# Mutating a nanobody against the Alistipes polynucleotide kinase PNKP phosphatase domain-containing protein

Target, possibly one domain of the protein: MKREEEKRIMVVDIDGTISEVGLRRRRLLEQFPVDWEAFYRDNFDDLPKRDVCSFVQFNARRMEVFFCTSRRESVRDKTQKWLLRNLGMQPRDYTLIMRENSDERPEHIQKLDQFFRETTEEERRRVLFVVEDDKTVARMWHQKGFTCFVVR

Starting nanobody, numbered sequentially: DVQLVESGGGLVNPGGSLRLSCAASGRRFRDLSFGWFRQAPGKEREFVVAILWDGKTIDAVSLEGRFTISRDNAKNTVYLQINSLRPEDTAVYYCASTYLAELDREGIEAQFDYWGQGTLVTVSS

Structure prediction before any mutation:
């Protein structure tokens, strides 16, 4: 049914934005070469950043929520469980855009490319803001014309 | 807000084959997992087969591989191929969907959020 009201979209990064990267996962970054697959796969027990989670929960009442993450599709189930446990959000409450398992590109390139491939122009026009933790990724969002808030 | 519409039901002879279709509308077909269920007259609805968002399938153990699920993301359509039809396959067949990325066999019906109205398959005697 067509209505005159159009919900806006909040785009939210996961790792480092609504979640704390745990000590075990941080130790993966000390390896050479860095095992990025393990880093993104091993995230179920990461603690929530409660203030940012509350911000997302509050806005989810009136906005569509898109989670856009560089976590690989192979951990989609674990990511959905983390979001349910820590934000109380069921998969039907949001859109989840993730990295294709074979994509090895840097986050700031991969994430934006995947977002554009998986969204329509209409959806992109409805984005009110993006929430990120990485300044390089945030710069790419700005270059594409989006408002992006960086959390610490 | 996913809408599902089944089609392709009808009257078929024993031993024949039939392909049911489920057209999905709404948000993001590629993120959905789908299942087929059926309900014979006087019986409870039972699980037939499911296909996850990533293409992995889950079959009901008792159906001997006669039921094959597939998906066509370009057409936003899921299919159920039924081979070697038997009179006991007479039922209303339902398409169902969910955004859950994994499904447990136990309690599988409750894991689906969106349901079609069903399509009747009758196998003549």
């Amino acid at each position: 049914m067509k209505r005159e009201e159009e919900k806006r979209i909040m785009v939210v990064d996961i790792d480092g934005t609504i979640s704390e990267v745990g000590l075990r996962r941080r130790r993966l970054l000390e390896q050479f070469p860095v095992d990025w697959e393990a880093f993104y796969r091993d995230n179920f027990d990461d603690l929530p950043k409660r203030d940012v989670c509350s911000f997302v929960q509050f806005n989810a009442r009136r906005m569509e929520v898109f989670f856009c993450t560089s976590r690989r599709e192979s951990v989609r189930d674990k990511t959905q469980k983390w979001l349910l446990r820590n934000l109380g959000m069921q998969p039907r409450d949001y859109t989840l855009i993730m990295r294709e398992n074979s994509d090895e590109r840097p986050e700031h390139i991969q994430k934006l490319d995947q977002f554009f491939r998986e969204t329509t122009e209409e959806e992109r026009r409805r984005v009110l803001f993006v929430v990120e933790d990485d300044k390089t990724v945030a710069r790419m969002w700005h270059q594409k014309g989006f408002t992006c808030f960086v959390v610490r | 807000d996913v809408q599902l519409v089944e089609s392709g039901g009808g009257l078929v002879n024993p031993g024949g084959s039939l392909r049911l279709s489920c057209a999905a509308s709404g948000r993001r077909f590629r993120d959905l997992s789908f299942g087929w269920f059926r309900q014979a007259p006087g019986k409870e609805r039972e699980f037939v087969v499911a296909i996850l968002w990533d293409g992995k399938t889950i079959d009901a153990v008792s159906l001997e591989g006669r039921f094959t699920i597939s998906r066509d993301n370009a057409k936003n359509t899921v299919y159920l191929q039924i081979n070697s039809l038997r009179p006991e396959d007479t039922a209303v067949y339902y398409c169902a969907s969910t955004y859950l990325a994994e499904l447990d066999r136990e309690g599988i019906e409750a894991q689906f959020d969106y349901w079609g109205q069903g399509t009747l398959v009758t196998v003549s005697s």

All structures and outcomes here were predictions of interface quality, with no experiments behind them.

## Round 1: p.Arg28Gly

The binder's Arg28, in CDR1, lay against target Thr95 and held target Glu118 through a salt bridge and a backbone hydrogen bond. Glycine ranked far lower than the starting design, and the complex could not be modelled reliably. Losing both reach and charge probably removed an anchor.

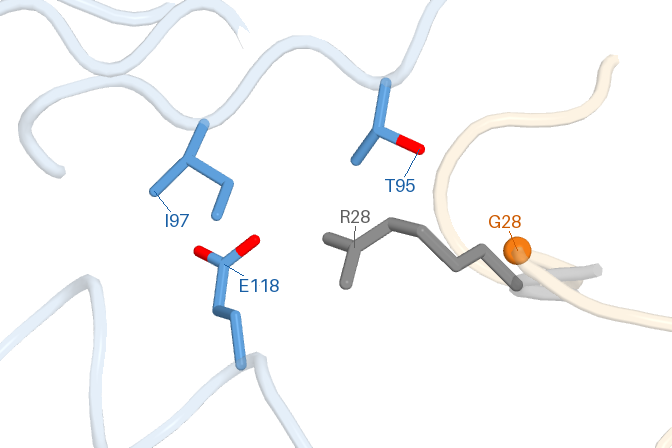
Overlay of p.Arg28Gly on the earlier pose, with the old side chain gray, the new residue orange, and target Thr95, Ile97 and Glu118 blue. The close-ups each come from a single predicted structure, whose polar contacts are dashed; a bond that most other predictions lack is treated as absent in the text.

## Round 2: p.Glu102Ser

In CDR3, Glu102 rested against target Asp77. Serine was computed to be favorable, and this variant became the running best. Ser102 kept the contact and added a hydrogen bond to Asp77. A neutral hydroxyl likely suited that acidic neighbor better than another negative charge.

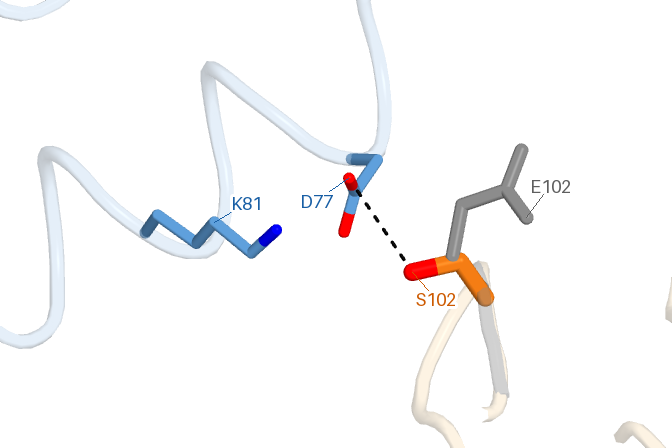
The p.Glu102Ser site with target Asp77 and Lys81.

## Round 3: p.Tyr99Arg

Tyr99, in CDR3, leaned on target Pro91 and Arg92, while its backbone hydrogen-bonded to target Gln80. Arginine ranked far below the running best. It retained the Gln80 and Pro91 contacts but lost Arg92, perhaps through charge repulsion. The binder's Arg27 also lost its bond to target Thr95, and like charges drew together: binder Arg27 with target Arg126, and binder Asp31 with target Glu118.

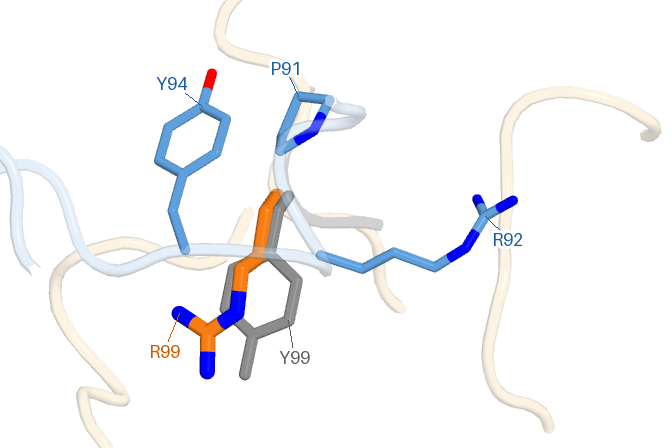
The p.Tyr99Arg site with target Pro91, Arg92 and Tyr94.

## Round 4: p.Ala101Gly

Ala101 of CDR3 sat against helical target residues Arg76 and Asp77, its backbone hydrogen-bonded to Gln80. The mutation was computed to be strongly unfavorable, leaving no dependable model of the complex. Glycine may have both left a gap and loosened the loop.

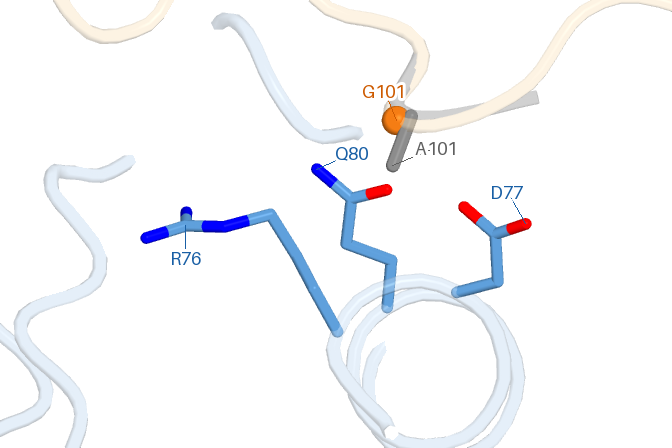
The p.Ala101Gly site with target Arg76, Asp77 and Gln80.

## Round 5: p.Arg27Ile

Arg27, in CDR1, hydrogen-bonded to Thr95 on a target strand. With isoleucine the design ranked much lower, and its placement became uncertain. A shorter hydrocarbon side chain cannot donate hydrogen bonds, which plausibly mattered here.

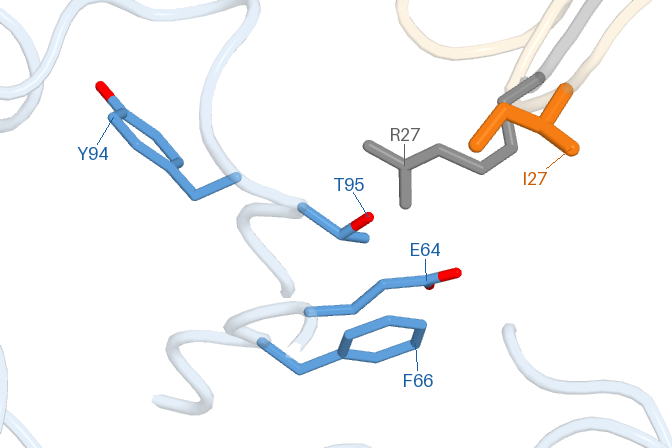
The p.Arg27Ile site with target Glu64, Phe66, Tyr94 and Thr95.

## Round 6: p.Tyr99Val

Valine replaced the binder's ring that lay across target Pro91 and Arg92. It ranked far lower, with no trustworthy binding arrangement predicted. Although hydrophobic, valine was probably too short to cover the same surface.

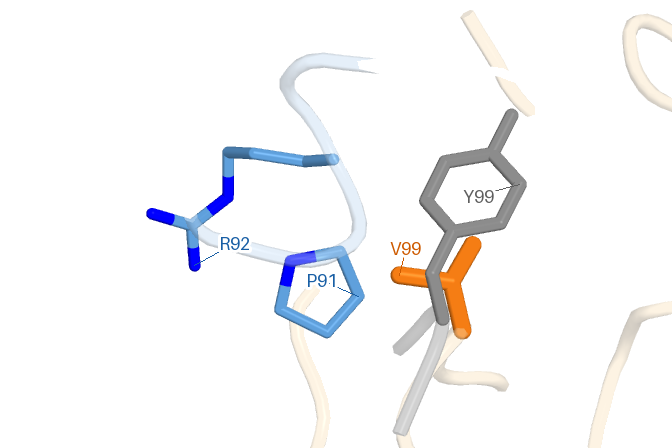
The p.Tyr99Val site with target Pro91 and Arg92.

## Round 7: p.Tyr99Asn

Asparagine took the place of the same tyrosine beside target Pro91 and Arg92. This was computed to be highly unfavorable, and the binder's position was unresolved. A small polar amide seemed a poor substitute for a broad aromatic face.

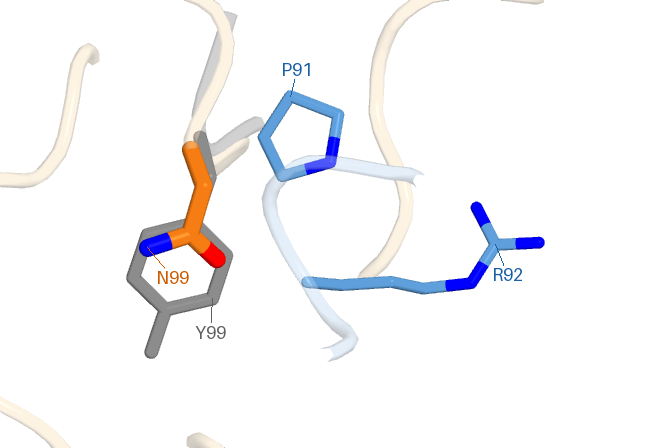
The p.Tyr99Asn site with target Pro91 and Arg92.

## Round 8: p.Asp113Asn

Asp113, in CDR3, formed a salt bridge with target Arg92. Its neutral counterpart ranked far lower and gave no reliable complex. Because asparagine nearly matches aspartate in size, the missing charge was the likeliest cause.

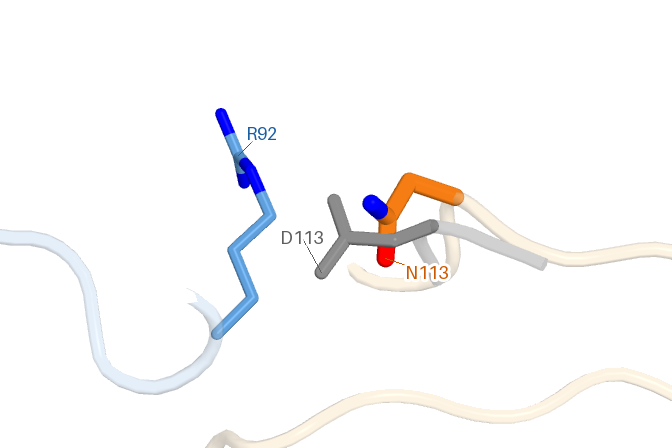
Overlay of p.Asp113Asn on the earlier pose, with target Arg92.

## Round 9: p.Arg28Leu

Leucine replaced the CDR1 arginine that bridged target Thr95 and Glu118. The result was computed to be strongly unfavorable, and the docking was uncertain. Leucine restored some of the bulk that glycine lacked, suggesting that bulk could not replace arginine's charge and hydrogen bonding.

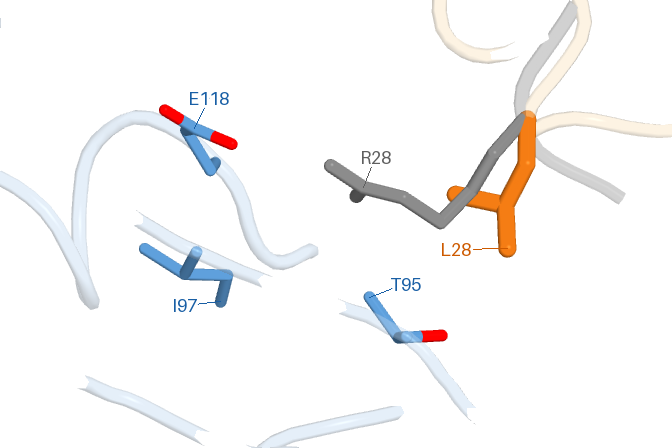
Overlay of p.Arg28Leu on the earlier pose, with target Thr95, Ile97 and Glu118.

## Round 10: p.Leu100Phe

Leu100, in CDR3, touched target Pro91. Phenylalanine ranked about level with the running best and was not kept. It also touched Pro91, so either hydrophobic side chain apparently served. Elsewhere, binder Arg27 gained a salt bridge to target Glu123 while binder Tyr99 lost contact with target Arg92, changes that may have offset each other.

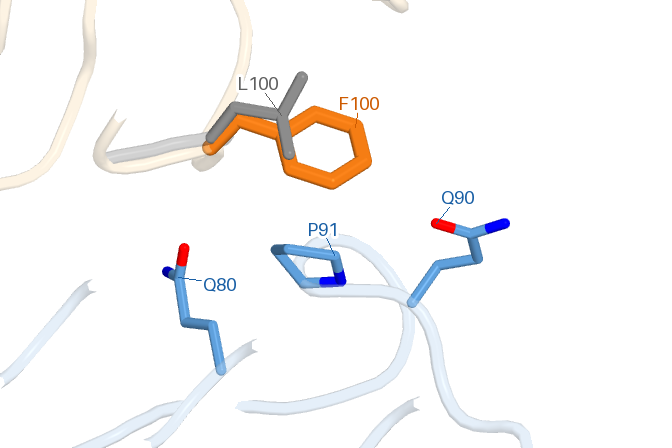
The p.Leu100Phe site with target Gln80, Gln90 and Pro91.

## Round 11: p.Arg30Trp

In the running best, Arg30 of CDR1 lay against target Glu118, forming a salt bridge and hydrogen-bonding to its backbone. Tryptophan ranked lower. It only grazed Glu118, and the binder's Asp31 now sat near that same negative charge. Losing the polar interactions with Glu118 probably accounted for the drop.

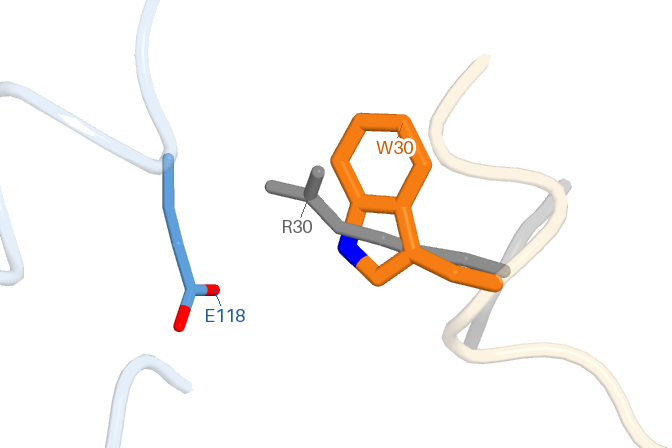
The p.Arg30Trp site with target Glu118.

## Round 12: p.Asp113Ile

The binder's aspartate paired with target Arg92 became isoleucine. The variant ranked much lower and could not be placed with confidence. A branched hydrocarbon presumably left the arginine's charge without a partner.

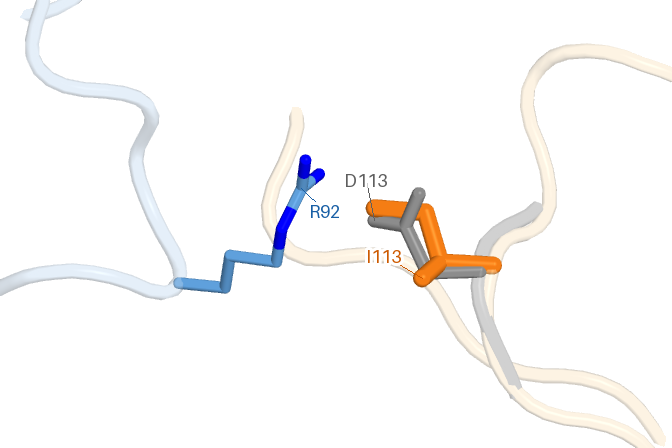
Overlay of p.Asp113Ile on the earlier pose, with target Arg92.

## Round 13: p.Arg28Pro

Proline was substituted for the binder's Arg28, which contacted target Thr95 and Glu118. It was computed to be very unfavorable, with no credible arrangement of the pair. Like glycine and leucine, it could not form the salt bridge, and its rigid ring may also have distorted CDR1.

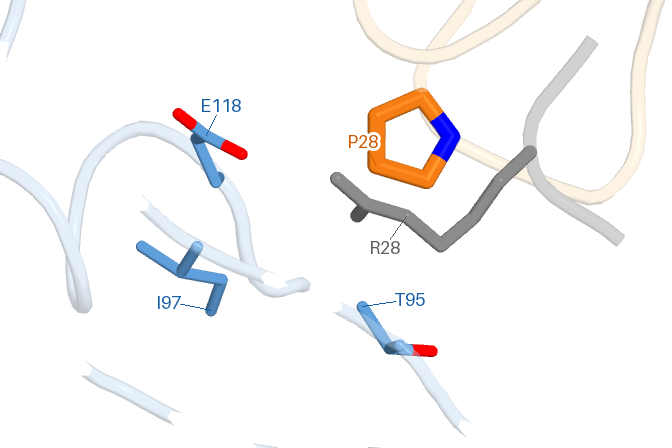
The p.Arg28Pro site with target Thr95, Ile97 and Glu118.

## Round 14: p.Tyr99Phe

This mutation removed the hydroxyl from the binder's ring over target Pro91 and Arg92. The variant ranked higher and became the running best, retaining Ser102. Phe99 preserved both ring contacts and the backbone bond to target Gln80. The binder's Arg27 switched its hydrogen bond from target Thr95 to the Arg92 backbone, while binder Asp31 approached target Glu118. Together with the arginine, valine and asparagine variants, this suggested that the ring mattered and the hydroxyl was dispensable, though the contacts did not clearly explain the gain.

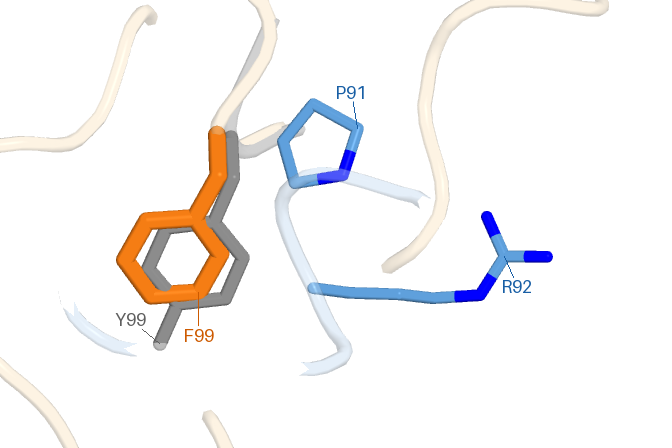
The p.Tyr99Phe site with target Pro91 and Arg92.

## Round 15: p.Arg30His

The binder's Arg30 still touched target Glu118 and formed a salt bridge with it. Histidine was computed to be roughly neutral and was not carried forward. His30 hydrogen-bonded to Glu118, which tryptophan had not done, so a well-placed polar partner seemed sufficient even without a salt bridge.

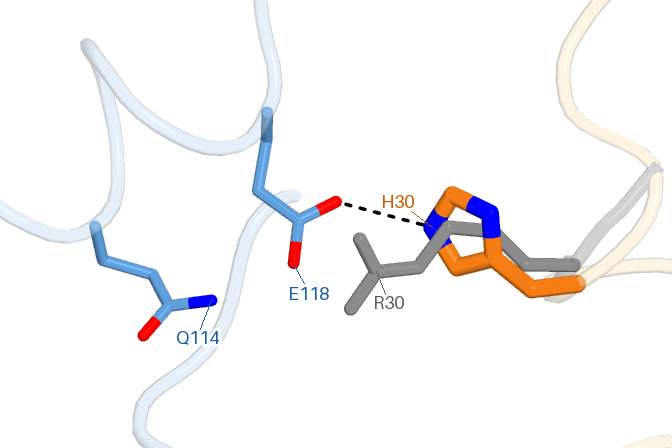
The p.Arg30His site with target Gln114 and Glu118.

## Round 16: p.Asp113Gly

By now the binder's Asp113 lay against target Arg92 as well as pairing with its charge. Glycine ranked far lower, and the binding geometry was uncertain. Removing the side chain presumably forfeited both interactions.

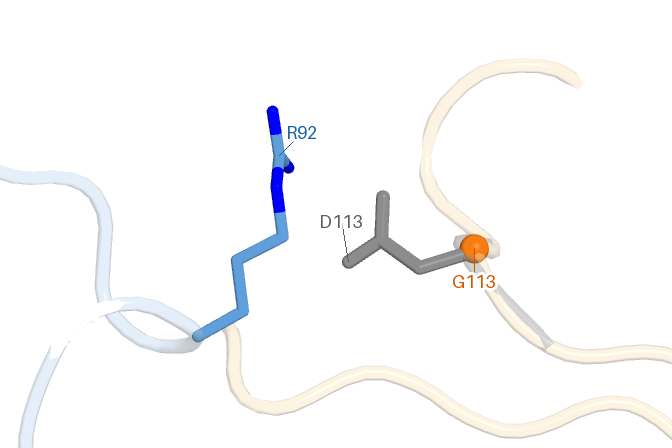
Overlay of p.Asp113Gly on the earlier pose, with target Arg92.

## Round 17: p.Asp113Tyr

Tyrosine replaced that same binder aspartate facing target Arg92. The mutation was computed to be strongly unfavorable and yielded no dependable complex. Aromatic rings can stack with arginine, but all the replacements here lacked negative charge and fared poorly, pointing to the salt bridge as the requirement.

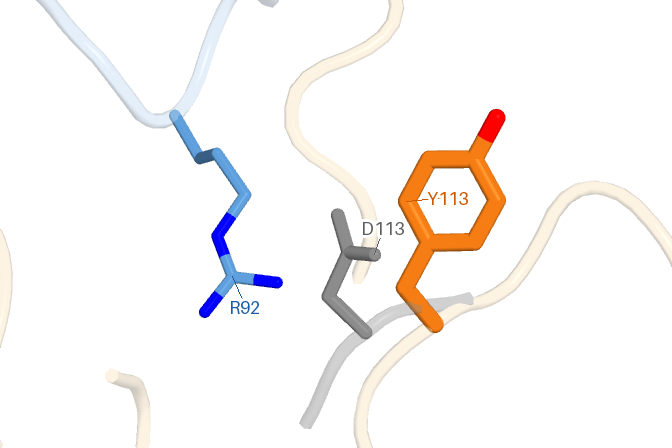
The p.Asp113Tyr site with target Arg92.

## Round 18: p.Trp53His

Trp53, in CDR2, rested against target Glu73 and Arg76. Histidine ranked higher and was adopted into the running best. His53 kept the Arg76 contact and gave up Glu73. A smaller, more polar ring may have suited this charged surface, although the contacts alone did not explain the improvement.

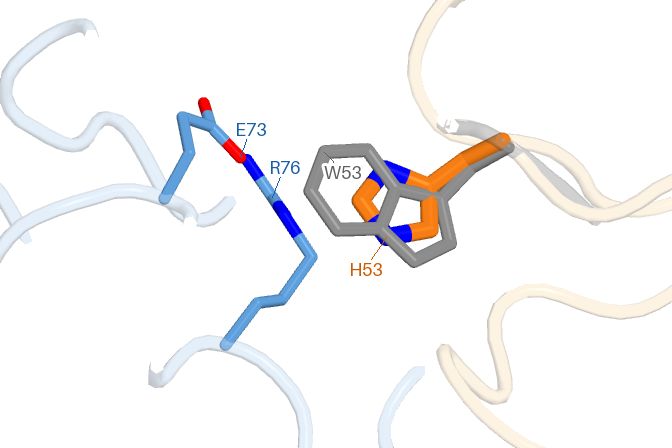
The p.Trp53His site with target Glu73 and Arg76.

## The final design

The best design overall carried p.Trp53His + p.Tyr99Phe + p.Glu102Ser. It ranked far higher than the start, although confidence in its predicted interface was only moderate.

Final nanobody: DVQLVESGGGLVNPGGSLRLSCAASGRRFRDLSFGWFRQAPGKEREFVVAILHDGKTIDAVSLEGRFTISRDNAKNTVYLQINSLRPEDTAVYYCASTFLASLDREGIEAQFDYWGQGTLVTVSS

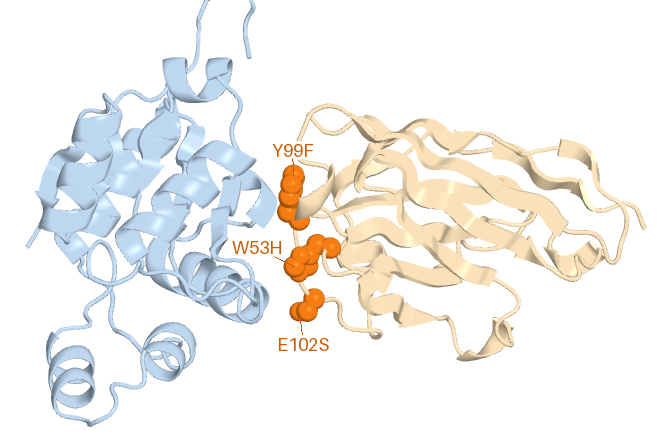
The final complex, with the target pale blue, the binder pale orange and the mutated side chains as orange spheres.

## What the predictions favored against this target

In CDR1, the predictions favored long, positively charged hydrogen-bond donors. The binder's Arg28 engaged target Thr95 and Glu118, while Arg27 ended up bonded to the backbone of target Arg92 and Tyr94. Binder position 30 accepted arginine or histidine as a partner for Glu118. The binder's Asp31 formed a salt bridge with target Arg76 but was never varied.

Around target Pro91 and Arg92, they favored a binder with an aromatic ring at 99, preferably phenylalanine, leucine or phenylalanine at 100, and negatively charged aspartate at 113. Along the target helix bearing Arg76, Asp77 and Gln80, they favored modestly sized binder residues: alanine at 101, serine at 102 to hydrogen-bond with Asp77, and histidine at 53.

The changes to avoid, by these predictions, were nonpolar replacements for the binder's CDR1 arginines, loss of the ring at 99 or the charge at 113, glycine at 101, and an acidic side chain at 102 facing target Asp77.